# Side-chain swaps in a minibinder against an Activator of Hsp90 ATPase homologue

A helical tryptophan, met by an arginine from the binder, distinguished this site on the Activator of Hsp90 ATPase homologue 1/2-like C-terminal domain-containing protein. Every structure and effect on binding reported here came from computation, not experiment.

Target sequence: MTDANAADPTEIRVDDFLPHPPAVVWRALTTPELLAQWLMPNDFAPVVGHHFTFRSAPIEATRFSGVTACEVLELREPELLVISWADASPENDMRTTVTFRLVAHDGGTRLSLVQAGFRADHQNDQLARKIMGGGWGGHLFRRLGEILDEGADVSPSSKP

Starting minibinder, 93 residues: MTAEEFIKRFLEIAREEYGITEKYNPIVEFDVQEDGDIAYFVMRVPLPGADPKDKKKMARLQGEADKEDIDNPEKRDKAIRDLLDEAKEYLNQ

Modelled complex:
């Protein structure tokens, strides 16, 4: 059976609606303290060209070292954040880009994520794509929504 | 092994081998959102400088293991220790 609508194996795409204004959602994407609460510990700074890492446990199945190397490629507050996303270890040569887009919608935010650059015929990339896509669209965006809901009276950004 | 048993073992290793005691108010969850072959677990610990009693200011640290490894004591404990290595480094910054 041929499926003419097969998902693009080079990308992860996730969309969600958050009942919070774009400025509030933007702070959760660009504040290291908030990123640590829903995504991973990090040294993010909202400066194009800034290099930073996310840290977590290694994952043997995908050969992930536990250190994600990133660079801020593009930043247009509160609408667009583009970062590179790769394993810091030379043993894993996956190289992707993650794009967050925020659009004001019905008093909240339509948040879109695209992670691109997975090699379609590369076994390790496809396993990582499956795992990361499940993470983005599942427990990570759920946790993001939870911290925003818990902090409806959000304090000013505590940027580093 | 049940989620409760995994969490108990996790916190035992954290305390005994890493000095991550109850004063850090660590919260451990065994997340059942699996993609078939992978189990997830999460540890939350205070952000740098945060009051450990403030559960809203907790960093999220994630570990993953093959689902089979959770039932193997050696592999389970290695997966726990891999995450606790990161947690210890985070807490020491």
């Amino acid at each position: 059976m041929t499926d003419a609508n097969a998902a693009d194996p080079t990308e992860i795409r996730v969309d969600d609606f958050l009942p919070h204004p774009p400025a509030v959602v933007w702070r959760a994407l660009t504040t290291p303290e908030l990123l640590a609460q829903w995504l991973m510990p990090n040294d993010f700074a909202p400066v194009v060209g800034h290099h930073f890492t996310f840290r977590s446990a290694p994952i043997e199945a995908t050969r992930f070292s536990g250190v994600t190397a990133c660079e801020v490629l593009e930043l247009r507050e509160p609408e667009l954040l583009v970062i590179s996303w790769a394993d810091a270890s030379p043993e894993n040569d996956m190289r992707t880009t993650v794009t967050f887009r925020l659009v004001a919608h019905d008093g909240g935010t339509r948040l879109s994520l695209v992670q691109a650059g997975f090699r379609a015929d590369h076994q390790n990339d496809q396993l990582a794509r499956k795992i990361m896509g499940g993470g983005w669209g599942g427990h990570l965006f759920r946790r993001l929504g939870e911290i925003l809901d818990e902090g409806a009276d959000v304090s000013p950004s505590s940027k580093p | 092994m049940t989620a409760e048993e995994f969490i108990k073992r996790f916190l035992e290793i954290a305390r005994e081998e890493y000095g991550i005691t109850e004063k850090y108010n660590p919260i451990v969850e065994f997340d059942v959102q699996e993609d078939g072959d992978i189990a997830y677990f999460v540890m939350r610990v205070p952000l740098p400088g945060a009051d450990p009693k403030d559960k809203k200011k907790m960093a999220r640290l994630q570990g993953e293991a093959d689902k089979e490894d959770i039932d193997n004591p050696e592999k389970r404990d290695k997966a726990i220790r891999d995450l606790l290595d990161e947690a210890k480094e985070y807490l020491n910054q």

The binder's third strand made backbone hydrogen bonds from Arg60 and Gln62 to target Ala36 and Ala57, while Arg60 also rested against that tryptophan, Trp38. Each mutant was made from, and compared with, the best design so far, called the incumbent. Residues below are the binder's unless assigned to the target.

Mutant 1. Consider Ala65Leu with Glu86Val. Ala65, on the third strand, had no steady target contact; Glu86, on the third helix, formed a salt bridge with target Arg55 and lay against target Ser56. Predicted affinity was greatly raised, and this mutant became the incumbent. Leu65 found no partner, and Val86 only grazed target Ser56 and Ala57, so the contacts did not explain the gain.

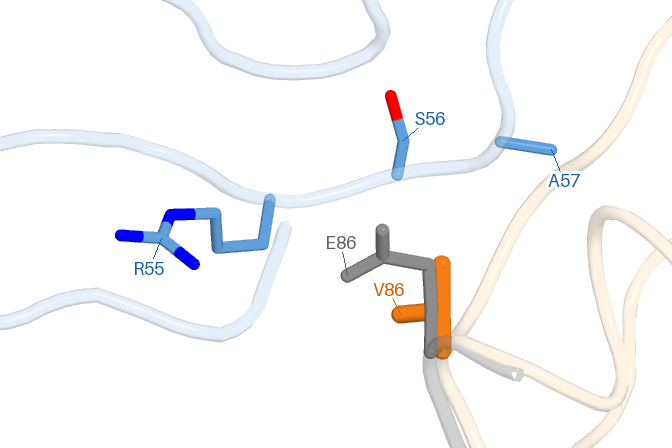
Glu86Val beside target Arg55, Ser56 and Ala57, with the old side chain gray, the new one orange and target residues blue. Here and below, any dashes link polar atoms that lie close in one sampled model; some don't hold up in repeat predictions, and the text doesn't count them.

Mutant 2. Gln33Asn shortened a loop residue without steady target contact, and Leu83Ala trimmed a third-helix residue resting on target Ala57. Introducing them brought essentially no shift in predicted binding, and the incumbent stayed. Ala83 and Asn33 skimmed target Ala57 and Lys130, respectively. Salt bridges appeared from Asp31 to target Arg142 and from Asp35 and Asp37 to target Lys130, perhaps offsetting the lost packing.

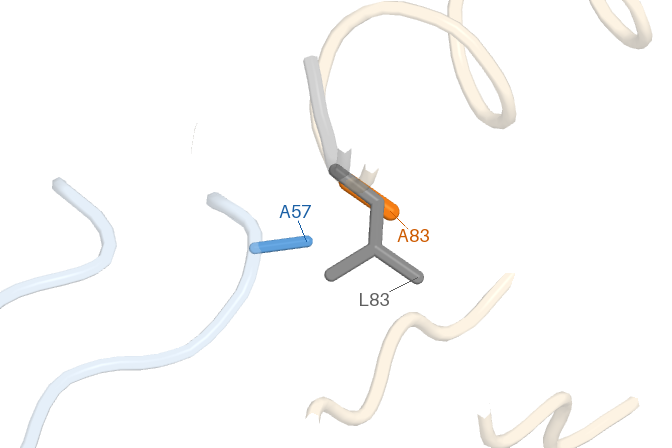
Leu83Ala beside target Ala57.

Mutant 3. Tyr40Arg and Lys78Tyr replaced a second-strand residue brushing target His139 and a third-helix residue brushing target Glu60. Modelled binding under these swaps was severely impaired. No reliable bound arrangement emerged, so neither swap could be singled out.

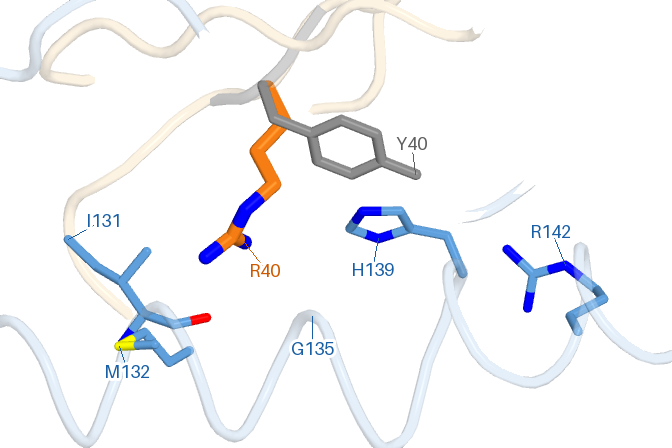
Tyr40Arg laid onto the incumbent's pose, near target Ile131, His139 and Arg142.

Mutant 4. Ala59Gln enlarged a third-strand residue lightly touching target Ala36, while Lys78Gln removed the charge near target Glu60. The pair read as a large loss for predicted binding. The binder could not be placed with confidence. Crowding at position 59 was one possible cause; another was the loss of Lys78, shared with the previous mutant.

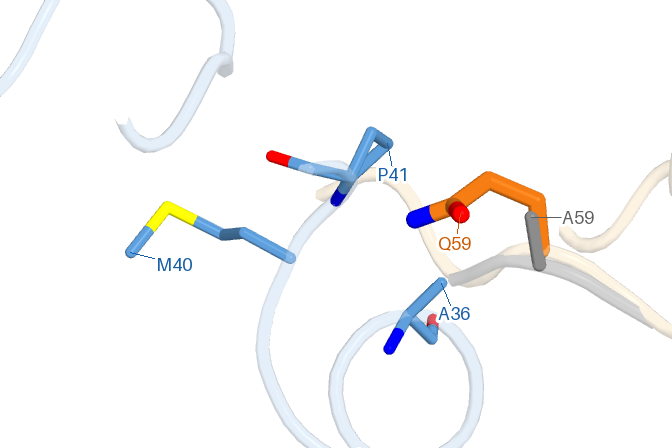
Ala59Gln laid onto the incumbent's pose, near target Ala36, Met40 and Pro41.

Mutant 5. The swap was Ile38Lys, at a second-strand position that leaned on target Ile131. The computed verdict was binding much weakened relative to the incumbent. Lys38 still reached the same partner, suggesting that a flexible, charged side chain was a poor substitute for branched hydrocarbon on this nonpolar surface.

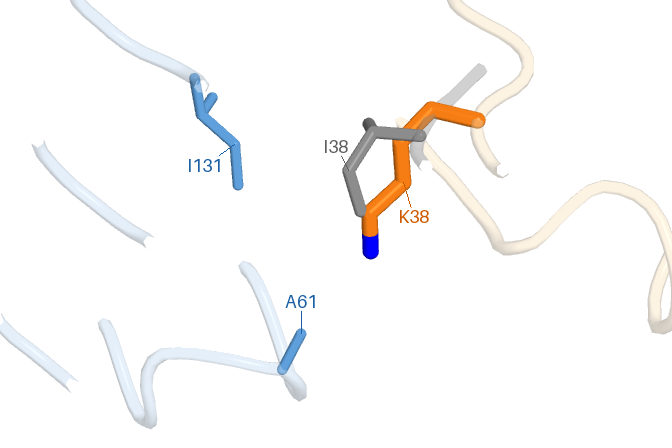
Ile38Lys beside target Ala61 and Ile131.

Mutant 6. Leu61Val shortened a third-strand side chain seated against target Pro41. On this prediction, the swap made binding far weaker. Val61 kept the proline contact, and new contacts included Ala59 with target Ala36 and Arg60 with target Gln37, but Leu83 lost its hold on target Ala57. The shorter side chain may have caused the binder to settle differently.

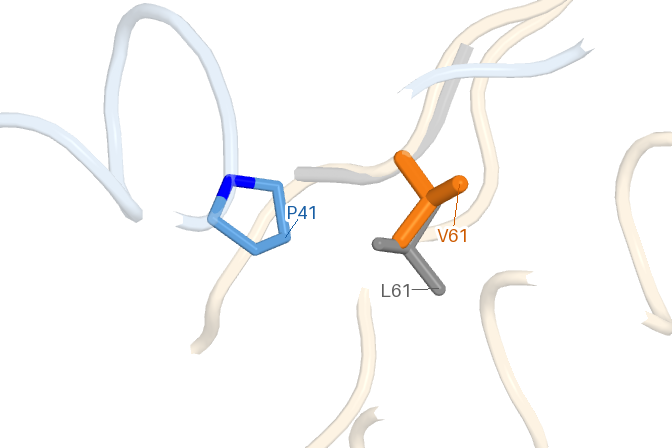
Leu61Val beside target Pro41.

Mutant 7. Consider Asp66Leu, where the third-strand aspartate scarcely reached target Ala61. Relative to the incumbent, predicted affinity rose sharply, and the swap was carried forward. Leu66 nestled against target Ala61, and Val86 now met target Arg55. Replacing a carboxylate with hydrocarbon probably suited this nonpolar patch, covering it without the cost of stripping water from a charge.

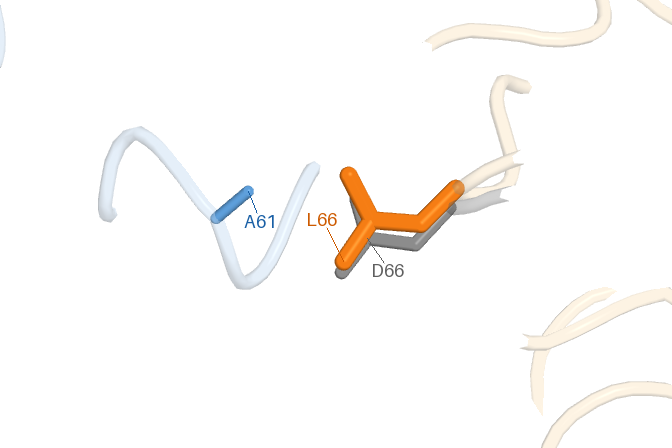
Asp66Leu beside target Ala61.

Mutant 8. Ala59Thr and Leu83Tyr enlarged the residues that grazed target Ala36 and rested on target Ala57. Introducing both produced a steep decline in computed binding. Thr59 had no steady contact, while Tyr83 kept its partner. Arg60 left target Trp38 and approached the like-charged target Arg143, and Leu47 parted from target Gln37. Added bulk at either position could have caused this shift.

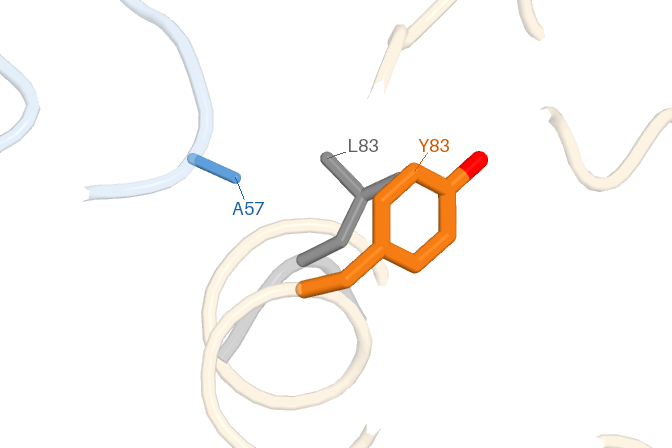
Leu83Tyr beside target Ala57.

Mutant 9. Asp35Leu altered a loop residue with no steady partner, and Leu66Phe replaced the leucine on target Ala61. Predicted binding under the pair was heavily impaired. Leu35 remained unengaged, while Phe66 touched both Ala61 and Leu127 of the target. These contacts left the loss unexplained, although the rigid ring or the missing loop charge might have contributed.

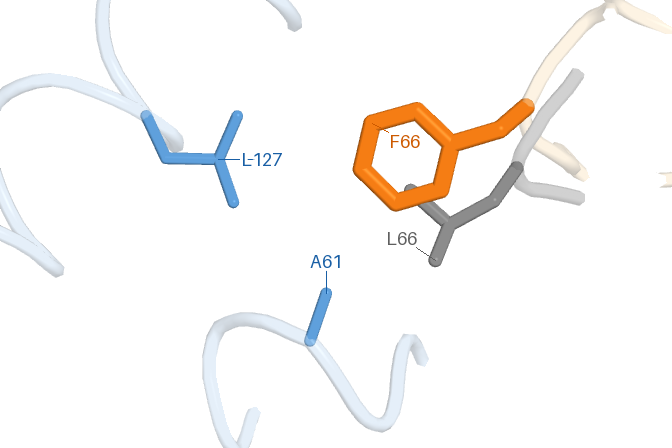
Leu66Phe beside target Ala61 and Leu127.

Mutant 10. Ala59Val and Leu83Phe changed the alanine bordering target Ala36 and the leucine against target Ala57. Together they amounted to a major loss for modelled binding. No dependable complex was obtained. Every larger residue tried at position 59 had accompanied a large decline, hinting at limited room, though always alongside another swap.

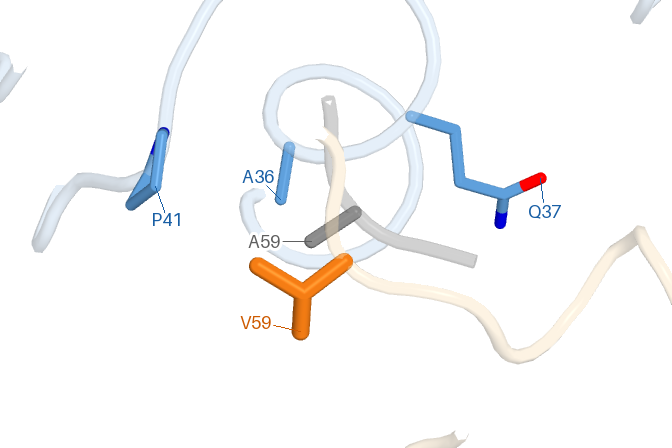
Ala59Val near target Ala36, Gln37 and Pro41.

Mutant 11. The swaps were Arg44Tyr, removing a second-strand positive charge close to target Arg143, and Leu83Phe, at the contact with target Ala57. Binding was computed to be about unchanged, and the incumbent stood. Tyr44 lay against target Arg143 and Phe83 against target Ala57. New loop contacts with target Lys130 may have balanced hydrogen bonds lost by Tyr40, Arg60 and Gln62. Tolerance of Phe83 here cast suspicion on Ala59Val in the previous mutant.

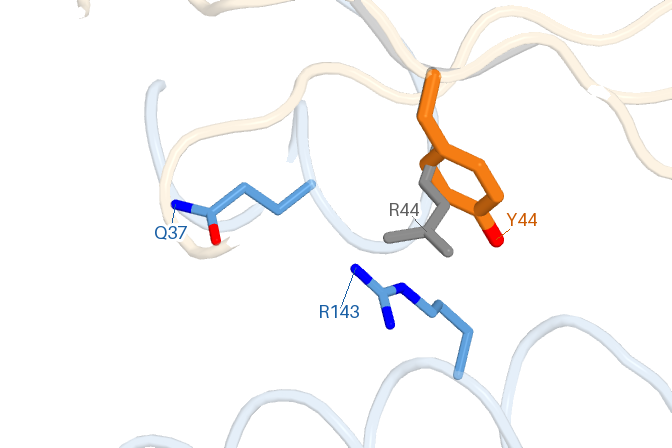
Arg44Tyr beside target Gln37 and Arg143.

Mutant 12. Gln33Asn shortened the loop residue now skimming target Lys130, and Leu65Ala restored alanine at a position without steady contact. On this prediction, the pair made binding stronger, and both swaps were kept. Neither position changed its contacts, but Asp35 and Asp37 gained salt bridges to target Lys130, while Gln62 lost a hydrogen bond to target His139. The same bridges had accompanied Asn33 in mutant 2 without a net gain, so they offered only a tentative explanation.

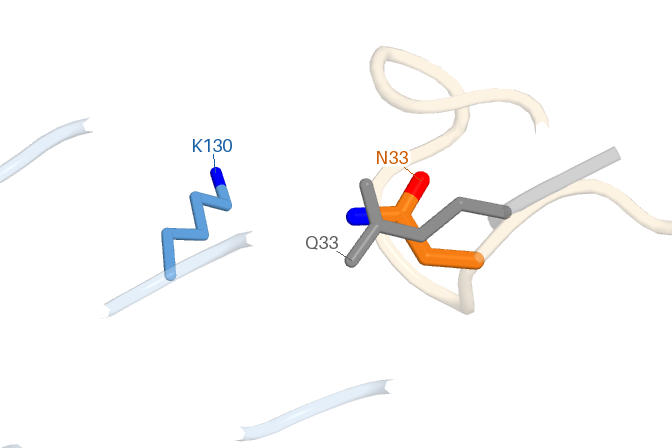
Gln33Asn beside target Lys130.

Mutant 13. Consider Arg44Ile, replacing the arginine that faced target Arg143. Predicted affinity was neither appreciably raised nor lowered, and the swap was not retained. Ile44 made no steady contact. Ile38, Tyr40 and Arg60 gained packing, but Arg60 lost its hydrogen bond to the backbone of target Leu39. Any relief of charge repulsion was apparently small or offset.

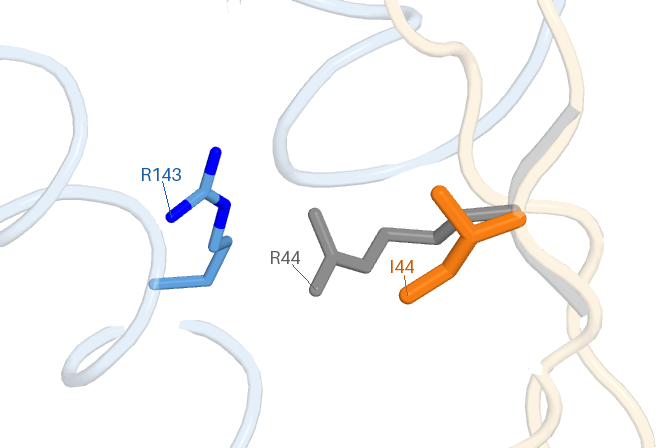
Arg44Ile near target Arg143.

Mutant 14. Arg60His replaced the residue that lay on target Trp38 and hydrogen-bonded to target Ala36, Leu39 and His139. Introducing it gave no clear shift in expected binding, leaving the incumbent in place. His60 kept these contacts except the bond to target Leu39, and added packing with target Gln37 and Arg143. A ring capable of both packing and hydrogen bonding plausibly covered most of the arginine's role.

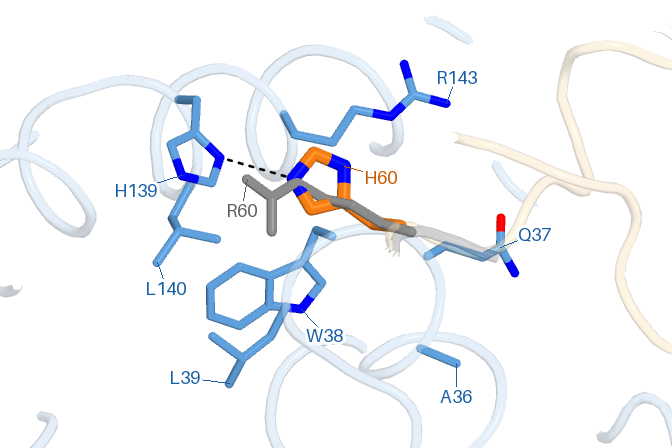
Arg60His among target Ala36, Gln37, Trp38, Leu39, His139 and Arg143.

Mutant 15. Arg44Asp reversed the charge near target Arg143, and Lys56Leu replaced a loop residue brushing target Gln37 and Glu150. Predicted binding under these swaps was roughly preserved, and neither was adopted. Asp44 only grazed target Arg143, forming no salt bridge, while Leu56 settled against target Glu150. Arg60 drew near target Arg143 and lost its bond to target Leu39, possibly cancelling any benefit.

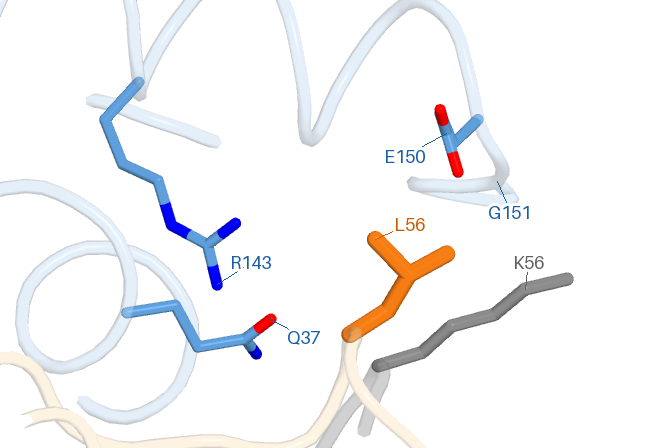
Lys56Leu near target Gln37, Arg143 and Glu150.

The best design overall was mutant 12, which differed from the start by Gln33Asn, Asp66Leu and Glu86Val. It was predicted to bind far better than the start, with a confidently modelled interface.

Final sequence: MTAEEFIKRFLEIAREEYGITEKYNPIVEFDVNEDGDIAYFVMRVPLPGADPKDKKKMARLQGEALKEDIDNPEKRDKAIRDLLDVAKEYLNQ

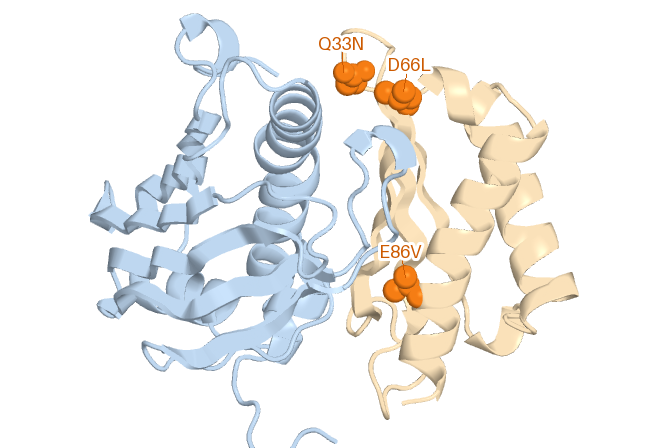
The final complex, with the target pale blue, the binder pale orange and side chains differing from the start as orange spheres.

For this target, the predictions favored a strand secured by backbone hydrogen bonds at positions 60 and 62 and surrounded by aliphatic side chains. The clearest preferences were isoleucine at 38 against target Ile131, leucine at 61 against target Pro41, and leucine at 66 against target Ala61 and Leu127. Position 60 accepted arginine or histidine beside target Trp38 and His139, and position 44 tolerated varied chemistry.

The favored design also set Tyr40 against target Ile131 and His139, Leu83 against target Ala57, and Tyr90 against target Pro41. Complementary charges completed the interface: Asp35 and Asp37 with target Lys130, Lys57 with target Glu33, and Glu89 with target Arg55, which Val86 also touched. The predictions argued against lysine at 38, valine at 61 and aspartate at 66. Less certainly, because the swaps came in pairs, they disfavored enlarging Ala59, replacing Tyr40 or Lys78, and combining an aromatic ring at 66 with the loss of Asp35.